# A nanobody interface with vascular endothelial growth factor receptor 3

The target sequence, from vascular endothelial growth factor receptor 3 of *Geodia barretti*, is: MAVERGSEGYYRVASGKTEKVPVKWMAPESIEDHIYTHKTDVWSFGVTCWEVFTCGAVPYPGLNPLNVPRELKLGRRLERPSSAVCSDEIWSMLLRCWSDDPKDQPNFPTLMEILFNLSGQ

The starting nanobody is: QVKLEESGGGSVQAGGSLRLSCAASGHTDEDFVRGWFRQVPGKEREGVARIDGPTDGKWYADSVRDRFTISQDNAKNTVYLQMNSLKLEDTAIYYCTLTVADDDWNSIFENVWGQGTQVTVSS

The site includes a target strand around T18 to V21, the adjoining K24 and W25, and patches at E32 to H34 and G62 to L66. The binder's CDR3 loop pairs backbone to backbone with the strand and rests I108 against target V21, V23, P65 and L66, while R50 in CDR2 forms a salt bridge with target E32. Numbering is sequential along each chain, not by an antibody scheme.

All structures and binding changes here are computed rather than measured. Each mutant is compared with the parent sequence, the best design so far, and its mutations are carried forward only if it improves on that parent.

## CDR3 along the target strand

With N106D, F109I and N111L, predicted binding improves. In CDR3, D106 gains a salt bridge to target K24 and a hydrogen bond to the backbone of target G62. The pose shifts: I109 takes over the hydrophobic site from I108, and L111 replaces E110 in pairing with the backbone of target E19. The loop apparently slips by one residue. No single mutation can be credited, and all three enter the parent sequence.

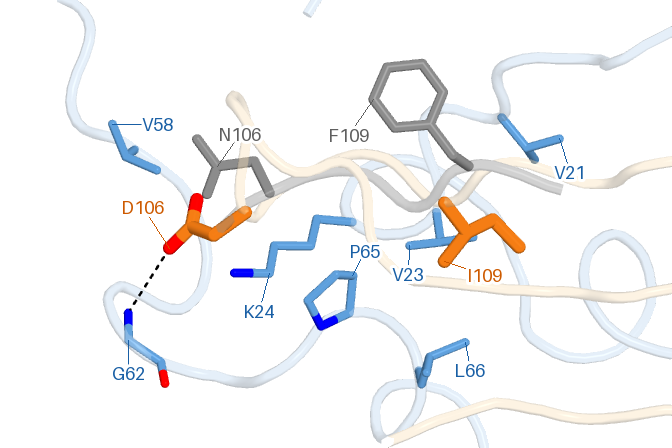
N106D and F109I near target V21, V23, K24 and G62, with old side chains gray, new ones orange and target residues blue. In every panel, a dashed line is a polar contact in that particular model; the discussion ignores those that don't recur across predictions.

The CDR3 mutations D102I, D106E and S107R make the modelled hold far looser. In the parent, D102 and D106 form salt bridges with target K20 and K24, and S107 lies against target K24 and W25. The mutant cannot be placed reliably, so crowding by the long arginine is only one possible cause.

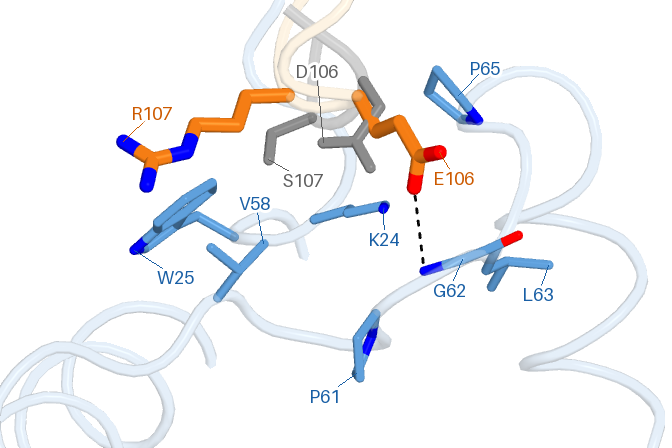
S107R and D106E near target K24, W25 and G62.

The combination V100F, D102W and L111R is informative because it is predicted to impair binding. Binder position 100 still only grazes target L66, and W102 replaces a salt bridge to target K20 with packing. R111 gains a salt bridge to target E19 and a hydrogen bond to the backbone of target I31, but D106 loses its salt bridge and its bond to target G62. These losses may outweigh the gains.

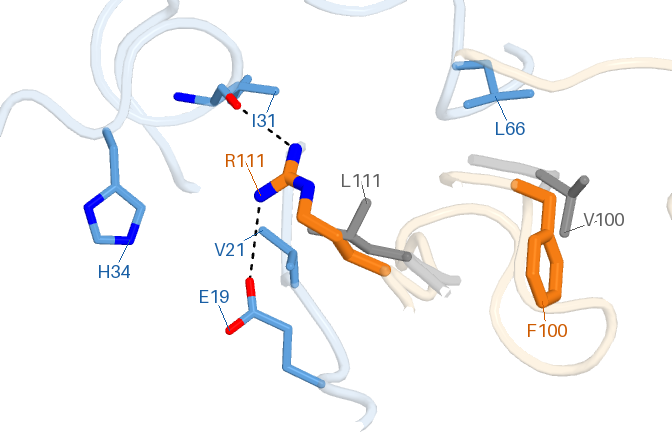
L111R and V100F near target E19, I31 and L66.

With F32Y, K58T and E110H, computed binding strengthens, giving a new parent sequence. Position 32 in CDR1 still just brushes target L66, and position 58 in CDR2 has no lasting contact before or after. H110 lies against target T18 and K20, while the salt bridges from binder E110 and D102 to that lysine disappear. Charge pairing there seems dispensable, although the contacts leave the gain unexplained.

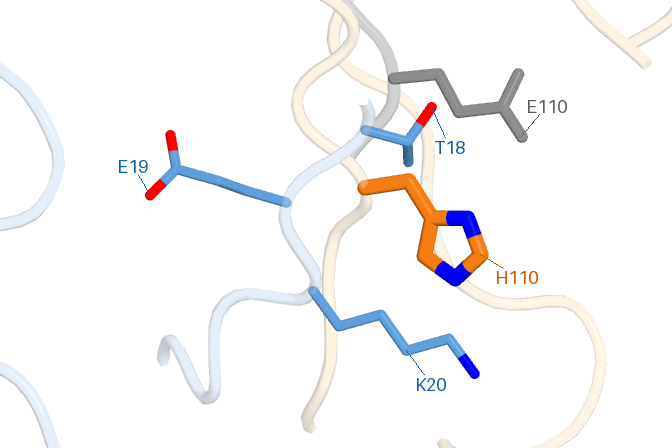
E110H near target T18, E19 and K20.

Introducing A101F, S107I and V112E makes the predicted hold far looser, and no dependable pose emerges. The parent's small A101 sits against target P65, S107 against target K24 and W25, and V112 against target T18. Added bulk or charge may fit poorly at these close contacts.

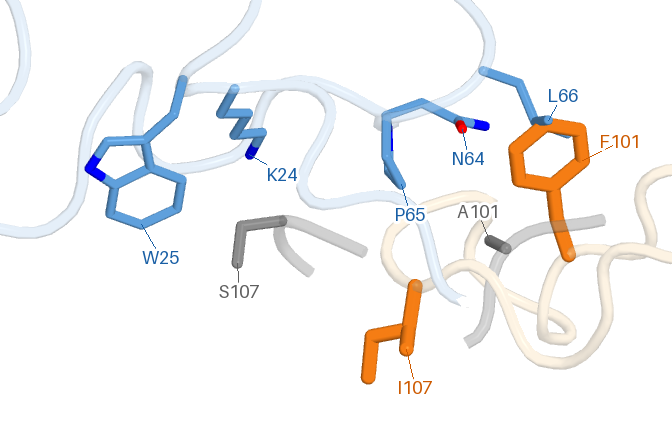
S107I and A101F laid onto the parent's pose, near target K24, W25 and P65.

## The flanks and middle of CDR3

T99R merits attention because it is predicted to improve binding. Threonine rests against target L66, whereas arginine hydrogen-bonds to the backbone of target I31 and E32. Its length and guanidinium donors probably suit the carbonyl oxygens of this helical segment. The gain belongs to this mutation alone, and it joins the parent sequence.

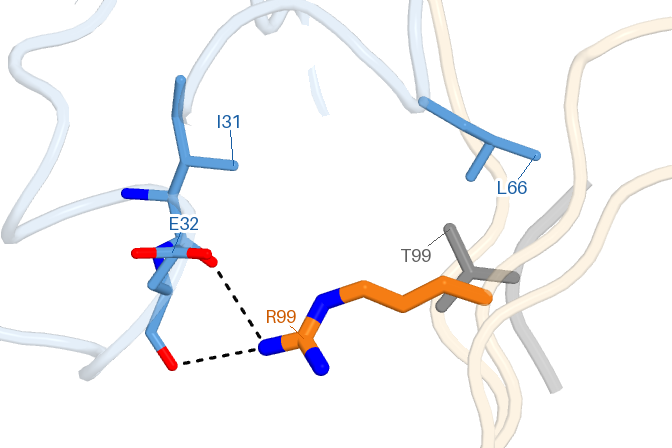
T99R near target I31, E32 and L66.

With L111S, modelled binding weakens. The backbone bond to target E19 survives, and binder W59 even gains contact with target D33, so the contacts do not explain the loss. Leucine may support the paired strand better than a small polar residue does.

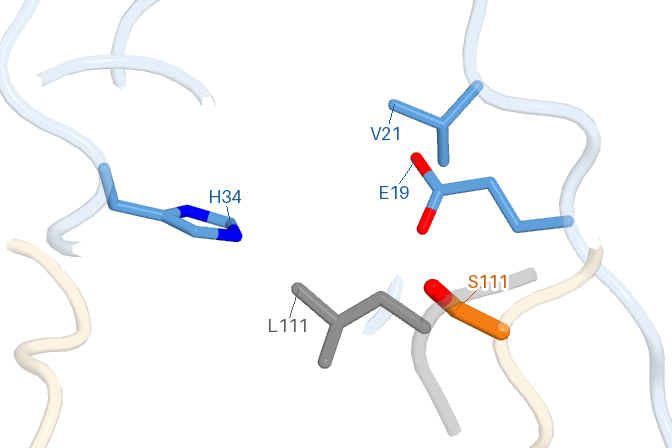
L111S near target E19, V21 and H34.

For R99I, D104W and S107F, the expected effect is a far looser hold, with no trustworthy pose. Isoleucine cannot reproduce arginine's bonds to target I31 and E32, and phenylalanine adds bulk where serine meets target K24 and W25. Either could be responsible, as could the tryptophan, although D104 has no stable contact to lose.

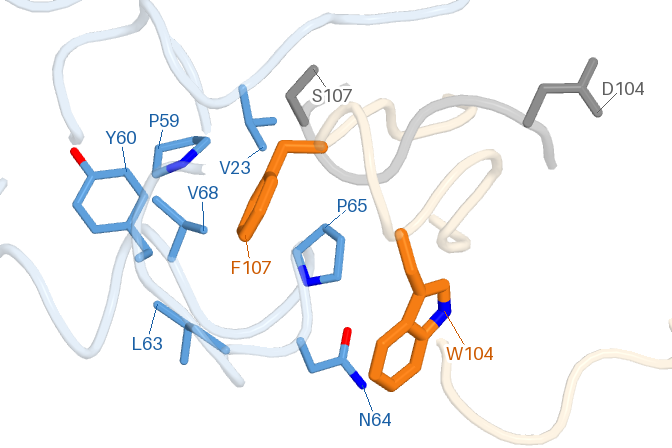
S107F and D104W near target V23, Y60 and P65.

D104T is worth examining because it leaves predicted binding about the same. Neither residue engages the target consistently, which suggests that the charge here matters little. The parent sequence keeps D104.

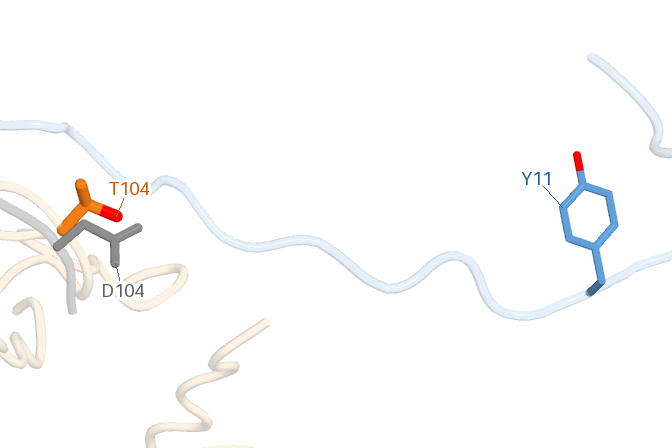
D104T near target Y11.

## CDR1 and CDR2 alongside CDR3

With D31E, D52Y and D56G, predicted binding improves, and the mutant becomes the parent sequence. In CDR1, E31 preserves a hydrogen bond to target N64. In CDR2, Y52 exchanges a marginal contact with target R70 for a hydrogen bond to target E32, while position 56 remains without a regular partner. Framework W113 also gains a bond to target E19. Replacing an acid with a donor near target E32 plausibly helps, but that effect is not isolated.

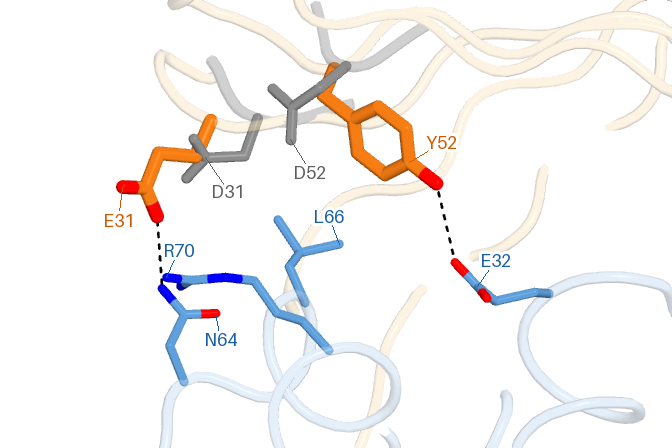
D31E and D52Y near target E32, N64 and R70.

Together, G53S, V100Q and I108Y loosen the computed hold. Binder positions 53 and 100 make little or no contact before or after. Y108 keeps isoleucine's packing against target K20 and P22 and, like L111, gains contact with target V21. However, H110 loses contact with target K20 and W113 loses its bond to target E19, suggesting a disturbed fit along the strand.

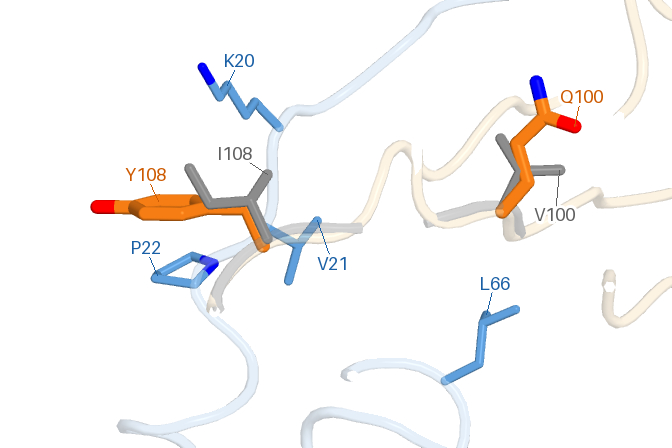
I108Y and V100Q near target K20, V21, P22 and L66.

The set Y32N, R50F and I109S is instructive because it is predicted to impair binding severely. No reliable pose results. In the parent, Y32 is peripheral, but R50 pairs with target E32 and D33, and I109 occupies the hydrophobic site. Removing both that positive charge and that nonpolar side chain is a likely explanation.

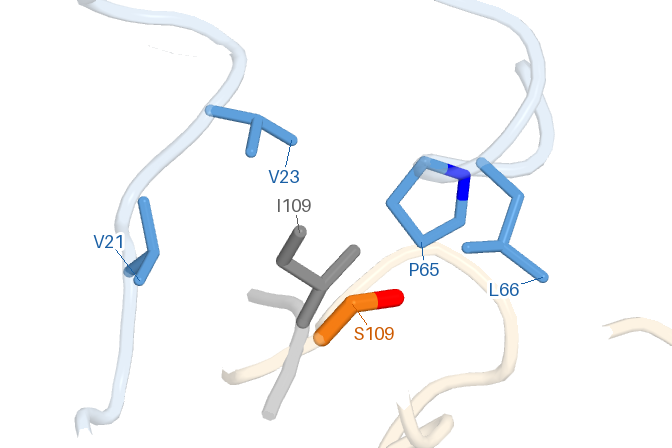
I109S laid onto the parent's pose, near target V21, V23, P65 and L66.

## CDR3 at target K24 and I31

With D106T, modelled binding weakens. Threonine keeps the backbone hydrogen bond to target K24 but loses the salt bridge and the bond to target G62. This single mutation points to the carboxylate as the useful feature.

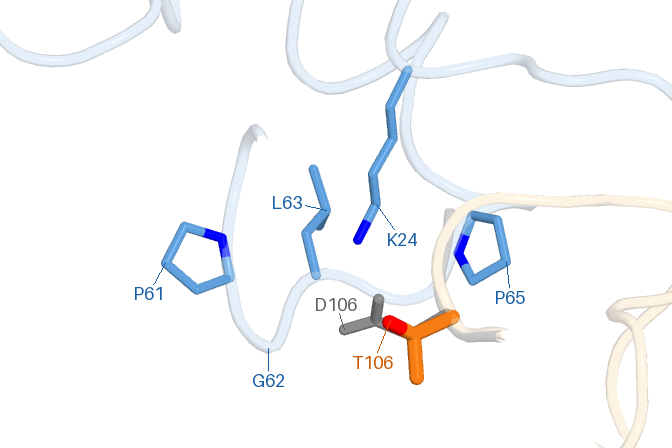
D106T near target K24, P61 and G62.

For R99K, A101P and L111S, the predicted hold is far looser and the pose uncertain. Lysine keeps the charge but may not match arginine's bonds to target I31 and E32. Proline constrains the backbone where alanine meets target P65 and L66. L111S, already unfavorable alone, removes a side chain that now rests against target E19.

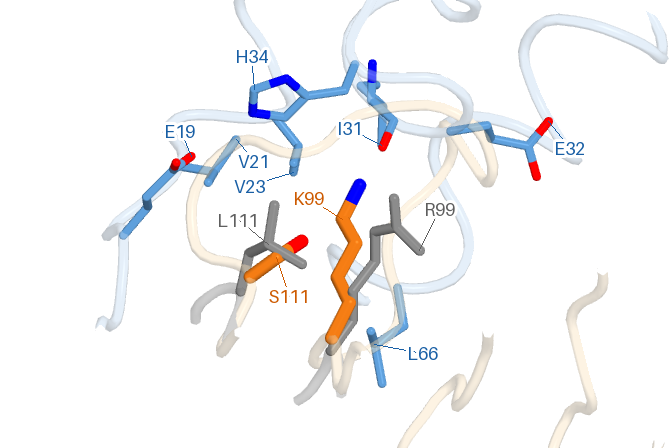
L111S and R99K laid onto the parent's pose, near target E19, I31 and E32.

The combination D106E, I108Y and H110T deserves a look because computed binding hardly moves. E106 loses aspartate's hydrogen bonds but keeps the salt bridge to target K24 and touches target V58. Y108 adds contact with target V21, whereas T110 only skims the strand. Elsewhere, D102 regains its salt bridge to target K20, while L111 packing and the W113 bond at target E19 are lost. Gains and losses appear to cancel, and the parent sequence stands.

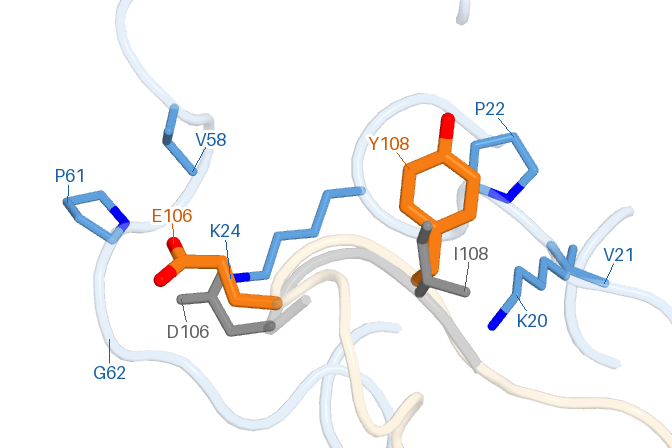
D106E and I108Y near target K20, V21, K24 and V58.

With V33T, R99W and L111S, predicted binding weakens greatly. In CDR1, T33 turns a faint contact with target L66 into a hydrogen bond to its backbone. W99 lies against target I31 and P69 without arginine's hydrogen bonds, and S111 keeps only its backbone pairing. Target D33 also loses its salt bridge with binder R50 and its contact with binder F37. The new packing seems a poor substitute for these interactions.

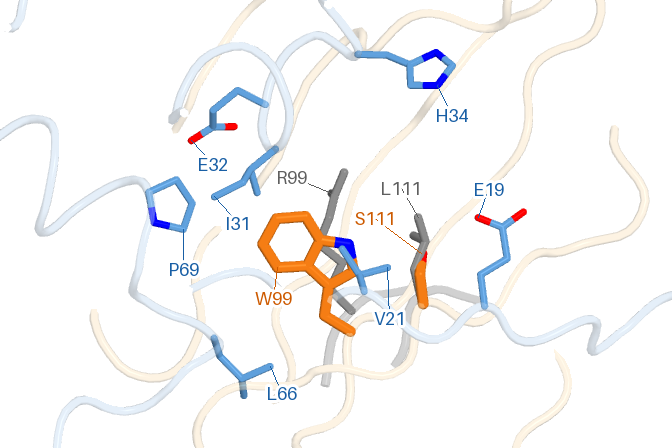
L111S and R99W near target E19, I31, E32 and P69.

## The interface as a whole

The best design carries D31E, F32Y, D52Y, D56G, K58T, T99R, N106D, F109I, E110H and N111L. It is predicted to bind far better than the starting nanobody, and its interface is modelled with confidence.

Its sequence is: QVKLEESGGGSVQAGGSLRLSCAASGHTDEEYVRGWFRQVPGKEREGVARIYGPTGGTWYADSVRDRFTISQDNAKNTVYLQMNSLKLEDTAIYYCTLRVADDDWDSIIHLVWGQGTQVTVSS

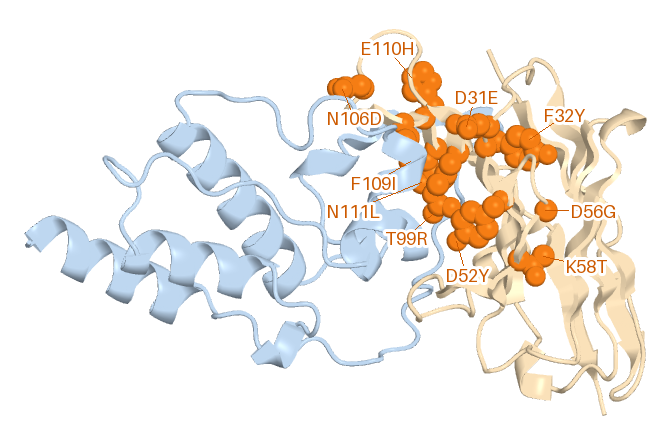
The final complex, with the target pale blue, the binder pale orange and side chains that differ from the start as orange spheres.

The predictions favor a binder whose backbone pairs with target V23, V21 and E19 through positions 107, 109 and 111, with framework W113 continuing along target G16 and K17. Single mutations support arginine at binder position 99, an acid at 106 facing target K24, and leucine over serine at 111. Grouped mutations suggest, less firmly, an aliphatic residue at 109 for the hydrophobic site, a small one at 101, and a cation at 50 with a hydrogen-bond donor at 52 for the target's acidic patch.

The predictions disfavor trading these polar interactions for hydrophobic bulk. They also argue for keeping binder S107 small, since every mutant that enlarges it lacks a reliable pose, although each carries other mutations too.